# Designing a minibinder against a fibronectin type III-like domain

The target is a fibronectin type III-like domain-containing protein from Erysipelotrichales, possibly just one domain of it: MYGFGYGLSYSQFEYSKVSLSSKKMSMDTVIEASVIVENKSEYEGVETVQMYINDVVSSVSRPVKELKGIKKITLKPYEKKKVDFIITNEMLKFYRCDMKYDSEAGKFIVYIGHDSLTNNEECFELIK

The starting binder has 63 residues: GVSRRENRRYKREYLKIYDEKHREYMKNEDFEEAEKLNDKLVEMYRSYRSGGDPREFLKEIRQ

Here is the predicted structure of the unmutated complex.
């Protein structure tokens, strides 16, 4: 059996749980969000790592997740790499019903994965 | 040297410029530039947490 030929039907990148430097941030601080990505295949591959953020309590009609960070990495067979993003207050802003562009204190979910459908998530809170 | 108060001011100034550029790159789907900008922000914050002077980072991002 030709493992490489068979394995070329898909590449497998595995994500660690999202690690946060803190579960809370203010308008003047940030959260570092990290994952370790592993190439589980025998072939070199490129992964585009994406960070999305969602406001848990938003009452306005918005996309469920918004892309806030992106990083392309190349992983040799079975290689692991750590990918780091910084969550800023600016990333939590949106146009409110009154058309002010601002963030709201509350709970948020950060997702880091292969695409917008990822379930690799962690909760944090913006405190005003 | 540079005091903690001055370093905090420089860090805040850096973040302001970062946020403006990052928002523009993401809006325009200029993801290669957004990625480069993110890498520099991570580098700056790690230096800053270790007591480093943000002024060289600030000079670079202003260009």

The site on the target runs across strands bearing V30, E32, L67 to K72 and K82 to I86, along with loop residues D28 and T88 and helical residues E90 and M91. The binder meets it with its first two helices.

All structures and outcomes here are computed, and none has been confirmed by experiment. Each design adds mutations to the current lead, the best binder so far, and is compared with it.

## 1. Binder positions 12 and 41

Is R12→K + L41→H something I'd regret ordering? No, it is predicted to improve binding, and it becomes the current lead.

On helix 1, R12 has no stable contact, whereas K12 forms a salt bridge with the target's D28. On helix 2, H41 rests against target I86, as leucine did. Elsewhere, binder N38 gains a hydrogen bond to the I86 backbone and Y45 reaches its side chain, while R49 loses its salt bridge to target E32. The new charge pair may help, but neither mutation is tested alone.

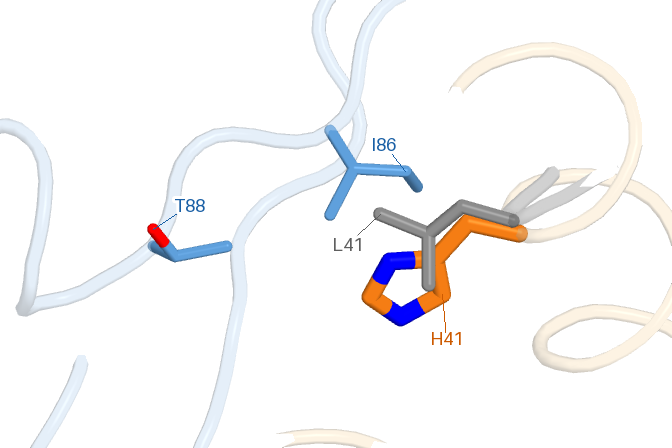
L41→H beside target I86 and T88, with the old side chain gray, the new one orange and target residues blue. The close-ups each come from a single predicted structure, whose polar contacts are dashed; the discussion ignores those that don't recur across predictions.

## 2. Binder positions 19 and 26

What verdict would you give D19→K + M26→T? Strongly unfavourable; predicted binding falls steeply.

In the current lead, D19 hydrogen-bonds to target T88, and M26 lies against target L67 and K68. Lysine might seem a better neighbour for the target's acidic E90, yet this design has no reliable placement. Losing either the hydrogen bond or methionine's reach could be responsible.

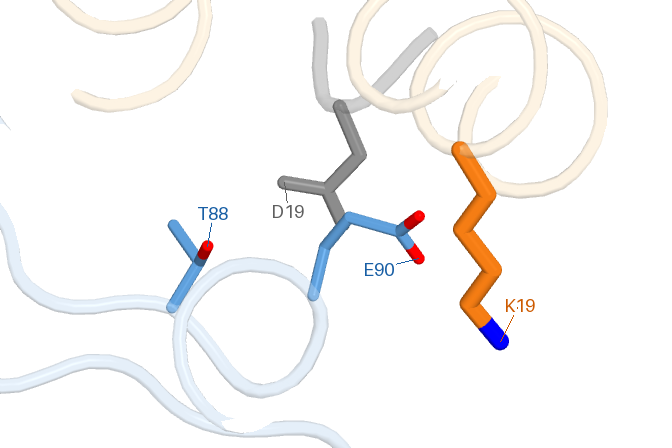
D19→K with target T88 and E90.

## 3. Binder positions 26 and 41

What happens when the binder carries M26→D + H41→Y? Predicted binding deteriorates, so the current lead stays.

Short, charged D26 gives up target L67 and only grazes K68. Y41 extends beyond target I86 to V30 and T88, and other contacts appear, including a salt bridge from binder D19 to target K93. However, binder K12 loses target D28, and L15 loses V30. The gains apparently fail to cover the losses.

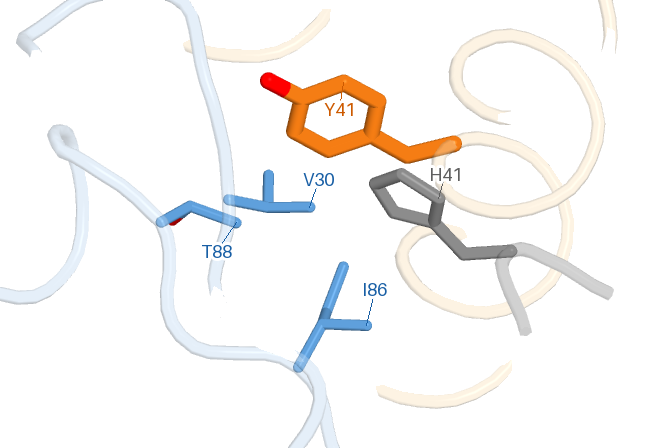
H41→Y with target V30, I86 and T88.

## 4. Binder position 49

Give me a call on R49→K: keep, cut, or indifferent? Indifferent; computed binding is about flat, and R49 remains.

At this stage the arginine merely brushes target S21, and lysine finds no lasting partner. Exchanging positive side chains at the rim seems to matter little.

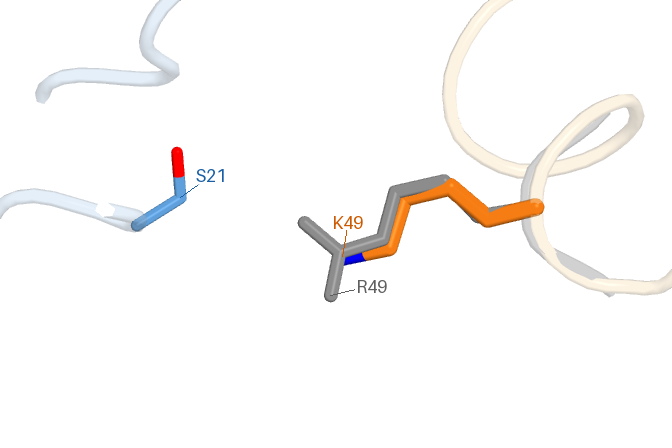
R49→K near target S21.

## 5. Binder position 11

Is the K11→F design a poorer binder than the current lead? No, it is predicted to be a better one, and it takes over.

K11 on helix 1 hydrogen-bonds to the backbone of target D28. F11 instead settles against target V30, which binder L15 and Y45 also contact. Covering this nonpolar strand residue is plausibly worth more than a hydrogen bond from a flexible lysine.

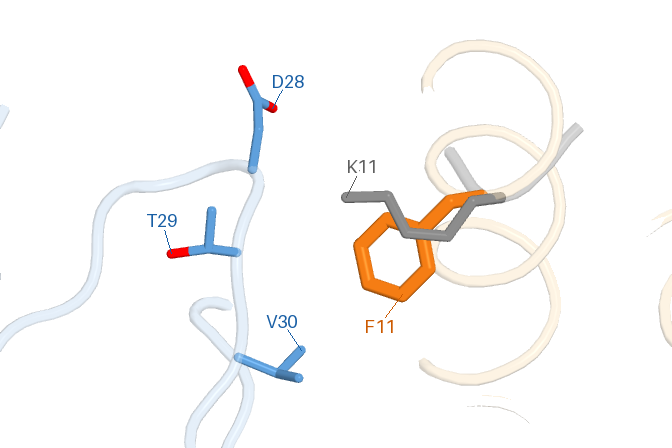
K11→F with target D28, T29 and V30.

## 6. Binder position 38

Which direction does predicted binding move with N38→K? Sharply downward, so N38 stays.

This asparagine on helix 2 hydrogen-bonds to the backbone of target D84 and I86 and sits against F85. Its amide can both donate and accept hydrogen bonds, which suits a strand's edge. The longer lysine can only donate, which probably explains why no dependable binding arrangement emerges.

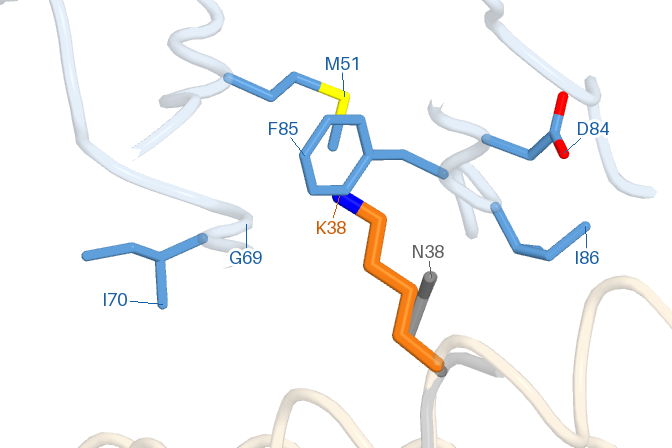
N38→K overlaid on the earlier pose, with target residues including D84, F85 and I86.

## 7. Binder position 18

Would I regret ordering Y18→F? No, modelled binding improves, and this is the new current lead.

Both rings lie against target T88, so the contacts do not explain the gain. One possibility is that tyrosine's hydroxyl is partly buried without a partner, a cost phenylalanine avoids.

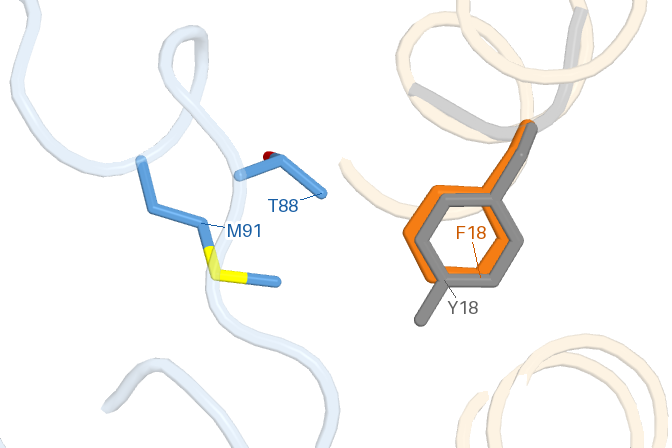
Y18→F with target T88 and M91.

## 8. Binder position 22

What is the verdict on H22→Y? Neutral; predicted binding hardly moves, and H22 is retained.

Histidine on helix 1 only skims target K68 and M91. Tyrosine presses against both and hydrogen-bonds to the K68 backbone. The extra contacts bring no clear benefit, and the structure does not reveal why.

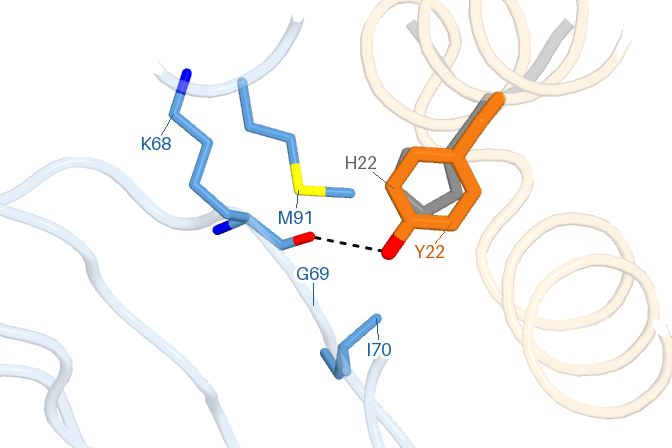
H22→Y with target K68, G69, I70 and M91.

## 9. Binder positions 35, 39, 41 and 42

What happens with E35→L + D39→N + H41→W + V42→I? Computed binding deteriorates severely, and all four are discarded.

In the current lead, E35 rests on target K71 and hydrogen-bonds to the K72 backbone, while D39 forms a salt bridge with K71. H41 contacts target I86, and V42 contacts D84 and I86. The mutations remove two acids facing a basic patch and add bulk at the strand. Either could matter, but the design cannot be placed with confidence.

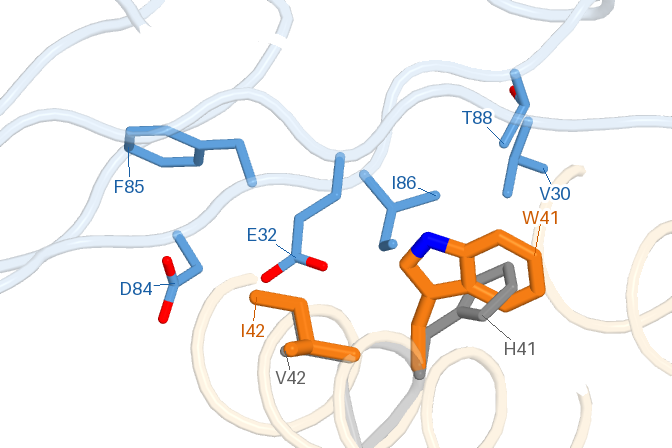
H41→W + V42→I overlaid on the earlier pose, with target residues including V30, D84 and I86.

## 10. Binder positions 11 and 35

Keep, cut, or indifferent on F11→I + E35→Y? Cut; predicted binding is much worse.

I11 loses the contact that phenylalanine makes with target V30. Y35 lies along target I70, K71 and K72, but lacks glutamate's charge and its hydrogen bond to the K72 backbone. Both losses are plausible causes, and this design cannot separate them.

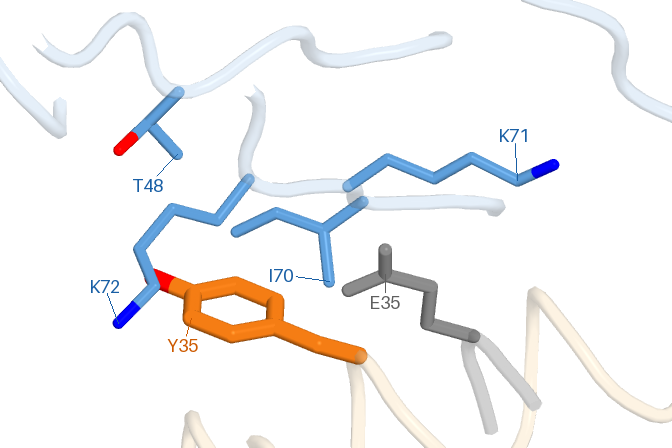
E35→Y with target T48, I70, K71 and K72.

## 11. Binder position 45

Is the Y45→F design a poorer binder? No, it is predicted to be roughly equivalent, and the current lead is unchanged.

Either ring on helix 2 contacts target V30, E32 and I86. The ring appears to do the work, with the hydroxyl dispensable.

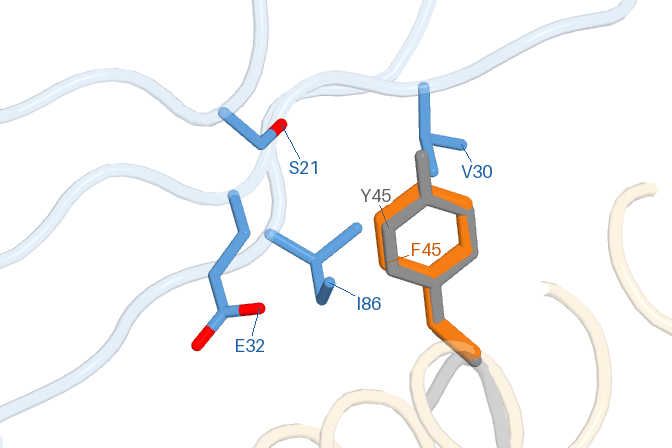
Y45→F with target S21, V30, E32 and I86.

## 12. Binder position 31

Which way does modelled binding move with F31→Y? Almost nowhere, so F31 stays.

Both side chains cover target L67 and I70 from helix 2. This nonpolar patch seems to accommodate an added hydroxyl without rewarding it.

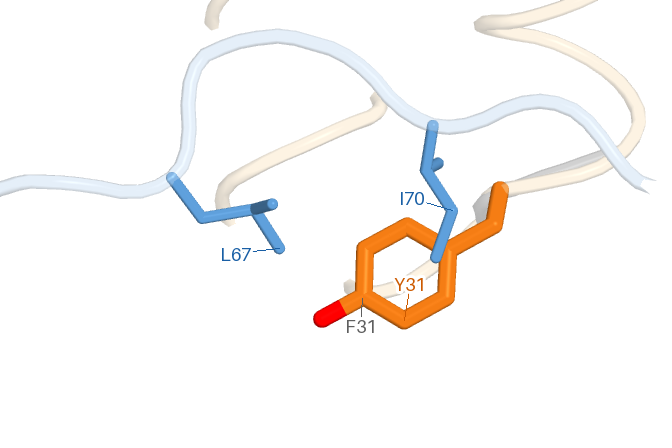
F31→Y with target L67 and I70.

## 13. Binder positions 2, 41, 45 and 54

Is V2→I + H41→A + Y45→F + P54→I an order I'd regret? No, predicted binding improves, and all four pass into the current lead.

Loop positions 2 and 54 have no stable target contact before or after. A41 nearly lets go of target I86, while F45 keeps tyrosine's partners. Elsewhere, binder F18 gains target M91 and L15 loses T88. Since Y45→F alone is neutral, the other mutations probably contribute, perhaps by adjusting how the helices sit, but none can be singled out.

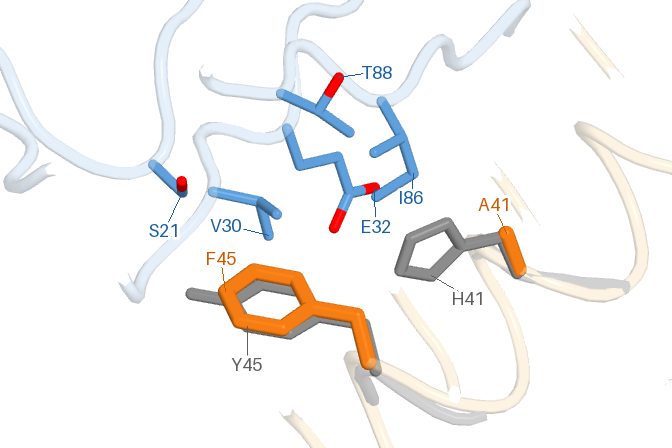
Y45→F + H41→A with target residues including V30, E32 and I86.

## 14. Binder positions 12, 19, 38 and 49

How would you judge K12→N + D19→M + N38→R + R49→E? Very unfavourable; computed binding drops far below the current lead.

No trustworthy pose results. The mutations remove the side chains that pair with target D28, hydrogen-bond to T88 and grip the backbone of D84 and I86. They also reverse a peripheral charge near target E32. Given design 6, another long, basic residue at 38 is a likely contributor.

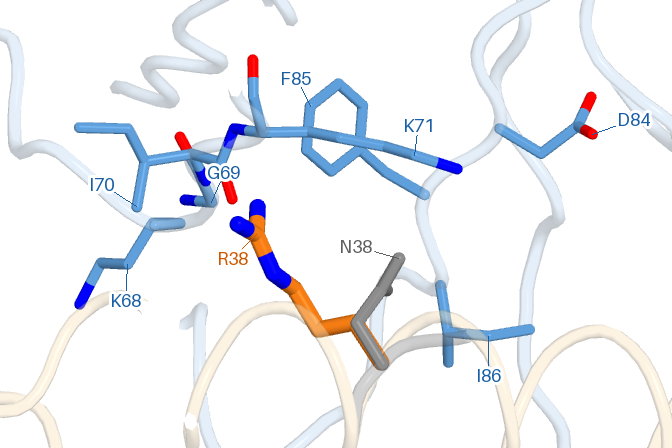
N38→R overlaid on the earlier pose, with target residues including D84, F85 and I86.

## 15. Binder position 15

What happens when the binder carries L15→P? Binding is predicted to deteriorate greatly, so L15 remains.

Proline still touches target V30, as leucine does, so the contacts alone do not account for this. Proline lacks the backbone NH that a helix needs, and probably destabilises helix 1 amid its interface residues.

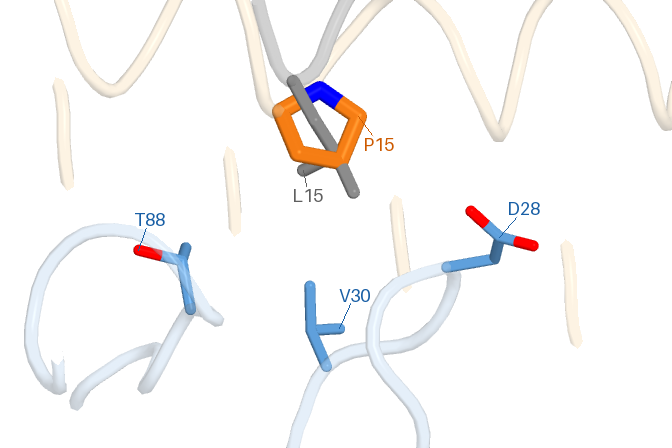
L15→P with target D28, V30 and T88.

## 16. Binder positions 11 and 46

What's your call on F11→Y + R46→Q? Cut; modelled binding worsens drastically.

In the current lead, F11 covers target V30, and R46 on helix 2 forms salt bridges with target E32 and D84. Neutral glutamine cannot reproduce those charge pairs, while tyrosine brings a hydroxyl toward a nonpolar contact. The design's position on the target is uncertain, and either mutation may contribute.

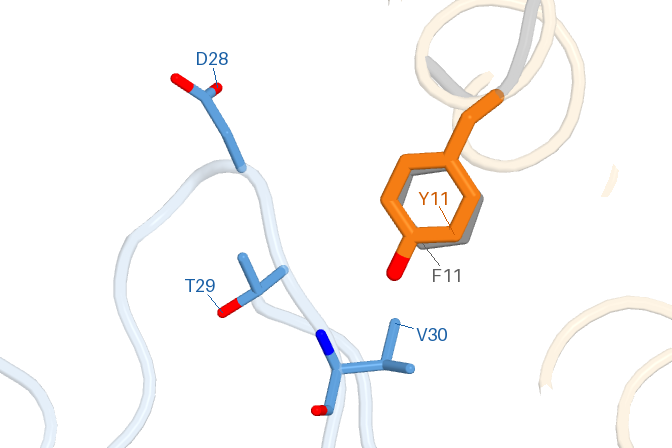
F11→Y overlaid on the earlier pose, with target D28, T29 and V30.

## 17. Binder position 46

Is the R46→E design a poorer binder than the current lead? Yes, far poorer in the prediction, and it is set aside.

Arginine bridges target E32 and D84 despite the like charge of nearby K82. Glutamate makes no lasting contact, and the binder adopts a different pose. The two target acids probably repel it, suggesting that this position needs positive charge.

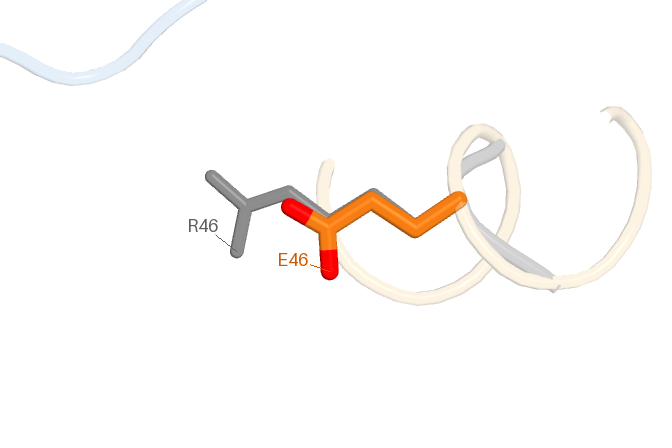
R46→E with the old binder overlaid on the new pose and no target residue close enough to draw.

## 18. Binder positions 12, 18, 31 and 49

Where does predicted binding go with K12→Y + F18→M + F31→L + R49→S? A long way down, and none is kept.

The design finds no convincing placement. It gives up the lysine paired with target D28, one ring against T88 and M91, and another against L67 and I70. Binder R49 has only glancing contacts, so the other changes are likelier causes.

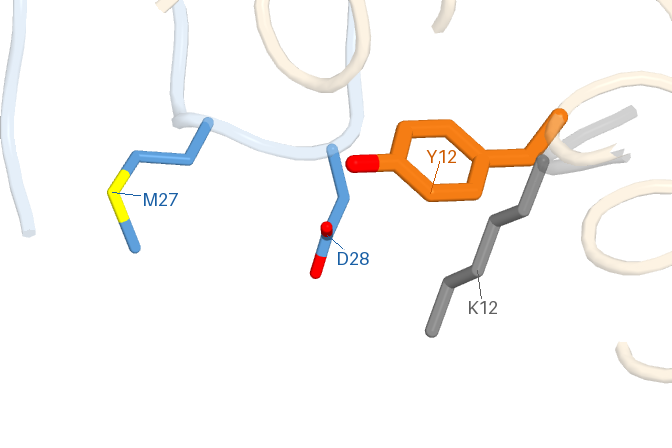
K12→Y overlaid on the earlier pose, with target M27 and D28.

## 19. Binder positions 39 and 49

Would I regret ordering D39→N + R49→S? Probably; predicted binding gets much worse, and the current lead holds.

N39 still reaches target K71, but a neutral hydrogen bond replaces the salt bridge. S49 loses arginine's faint contacts with target S21 and E32. The lost pairing with K71 is the more obvious suspect, although design 4 keeps the charge at 49 and so cannot clear R49→S.

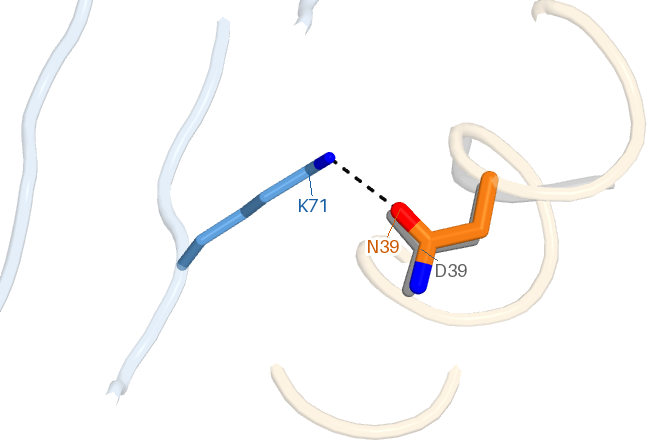
D39→N with target K71.

## The overall best design

Design 13 is the best, with a confidently modelled interface and far better predicted binding than the start. It carries V2→I + K11→F + R12→K + Y18→F + L41→A + Y45→F + P54→I.

Its sequence is: GISRRENRRYFKEYLKIFDEKHREYMKNEDFEEAEKLNDKAVEMFRSYRSGGDIREFLKEIRQ

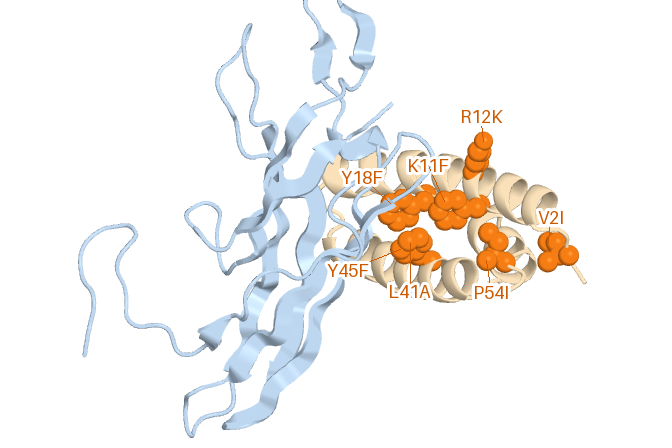
The final complex, with the target pale blue, the binder pale orange and side chains that differ from the start as orange spheres.

## What this target wants

The predictions favor nonpolar cover for the target's V30 and I86, supplied by binder F11, L15, V42 and F45. Phenylalanine at 18 suits target T88 and M91, while M26 and F31 cover the patch around target L67. Either phenylalanine or tyrosine serves at 31 and 45, and position 41 can be as small as alanine.

Among polar residues, the clearest preferences are asparagine at 38 for the backbone of target D84 and I86, and arginine at 46 for target E32 and D84. Less directly, the predictions support acids at 35 and 39 facing target K71 and K72, lysine at 12 for D28, and aspartate at 19 for T88. Binder R23 pairs with target E90 but is never varied.

The predictions disfavor proline within helix 1, long basic residues at 38, an acid at 46, and combinations that remove established salt bridges or shorten M26. Extra contacts alone, as with tyrosine at 22, need not improve predicted binding.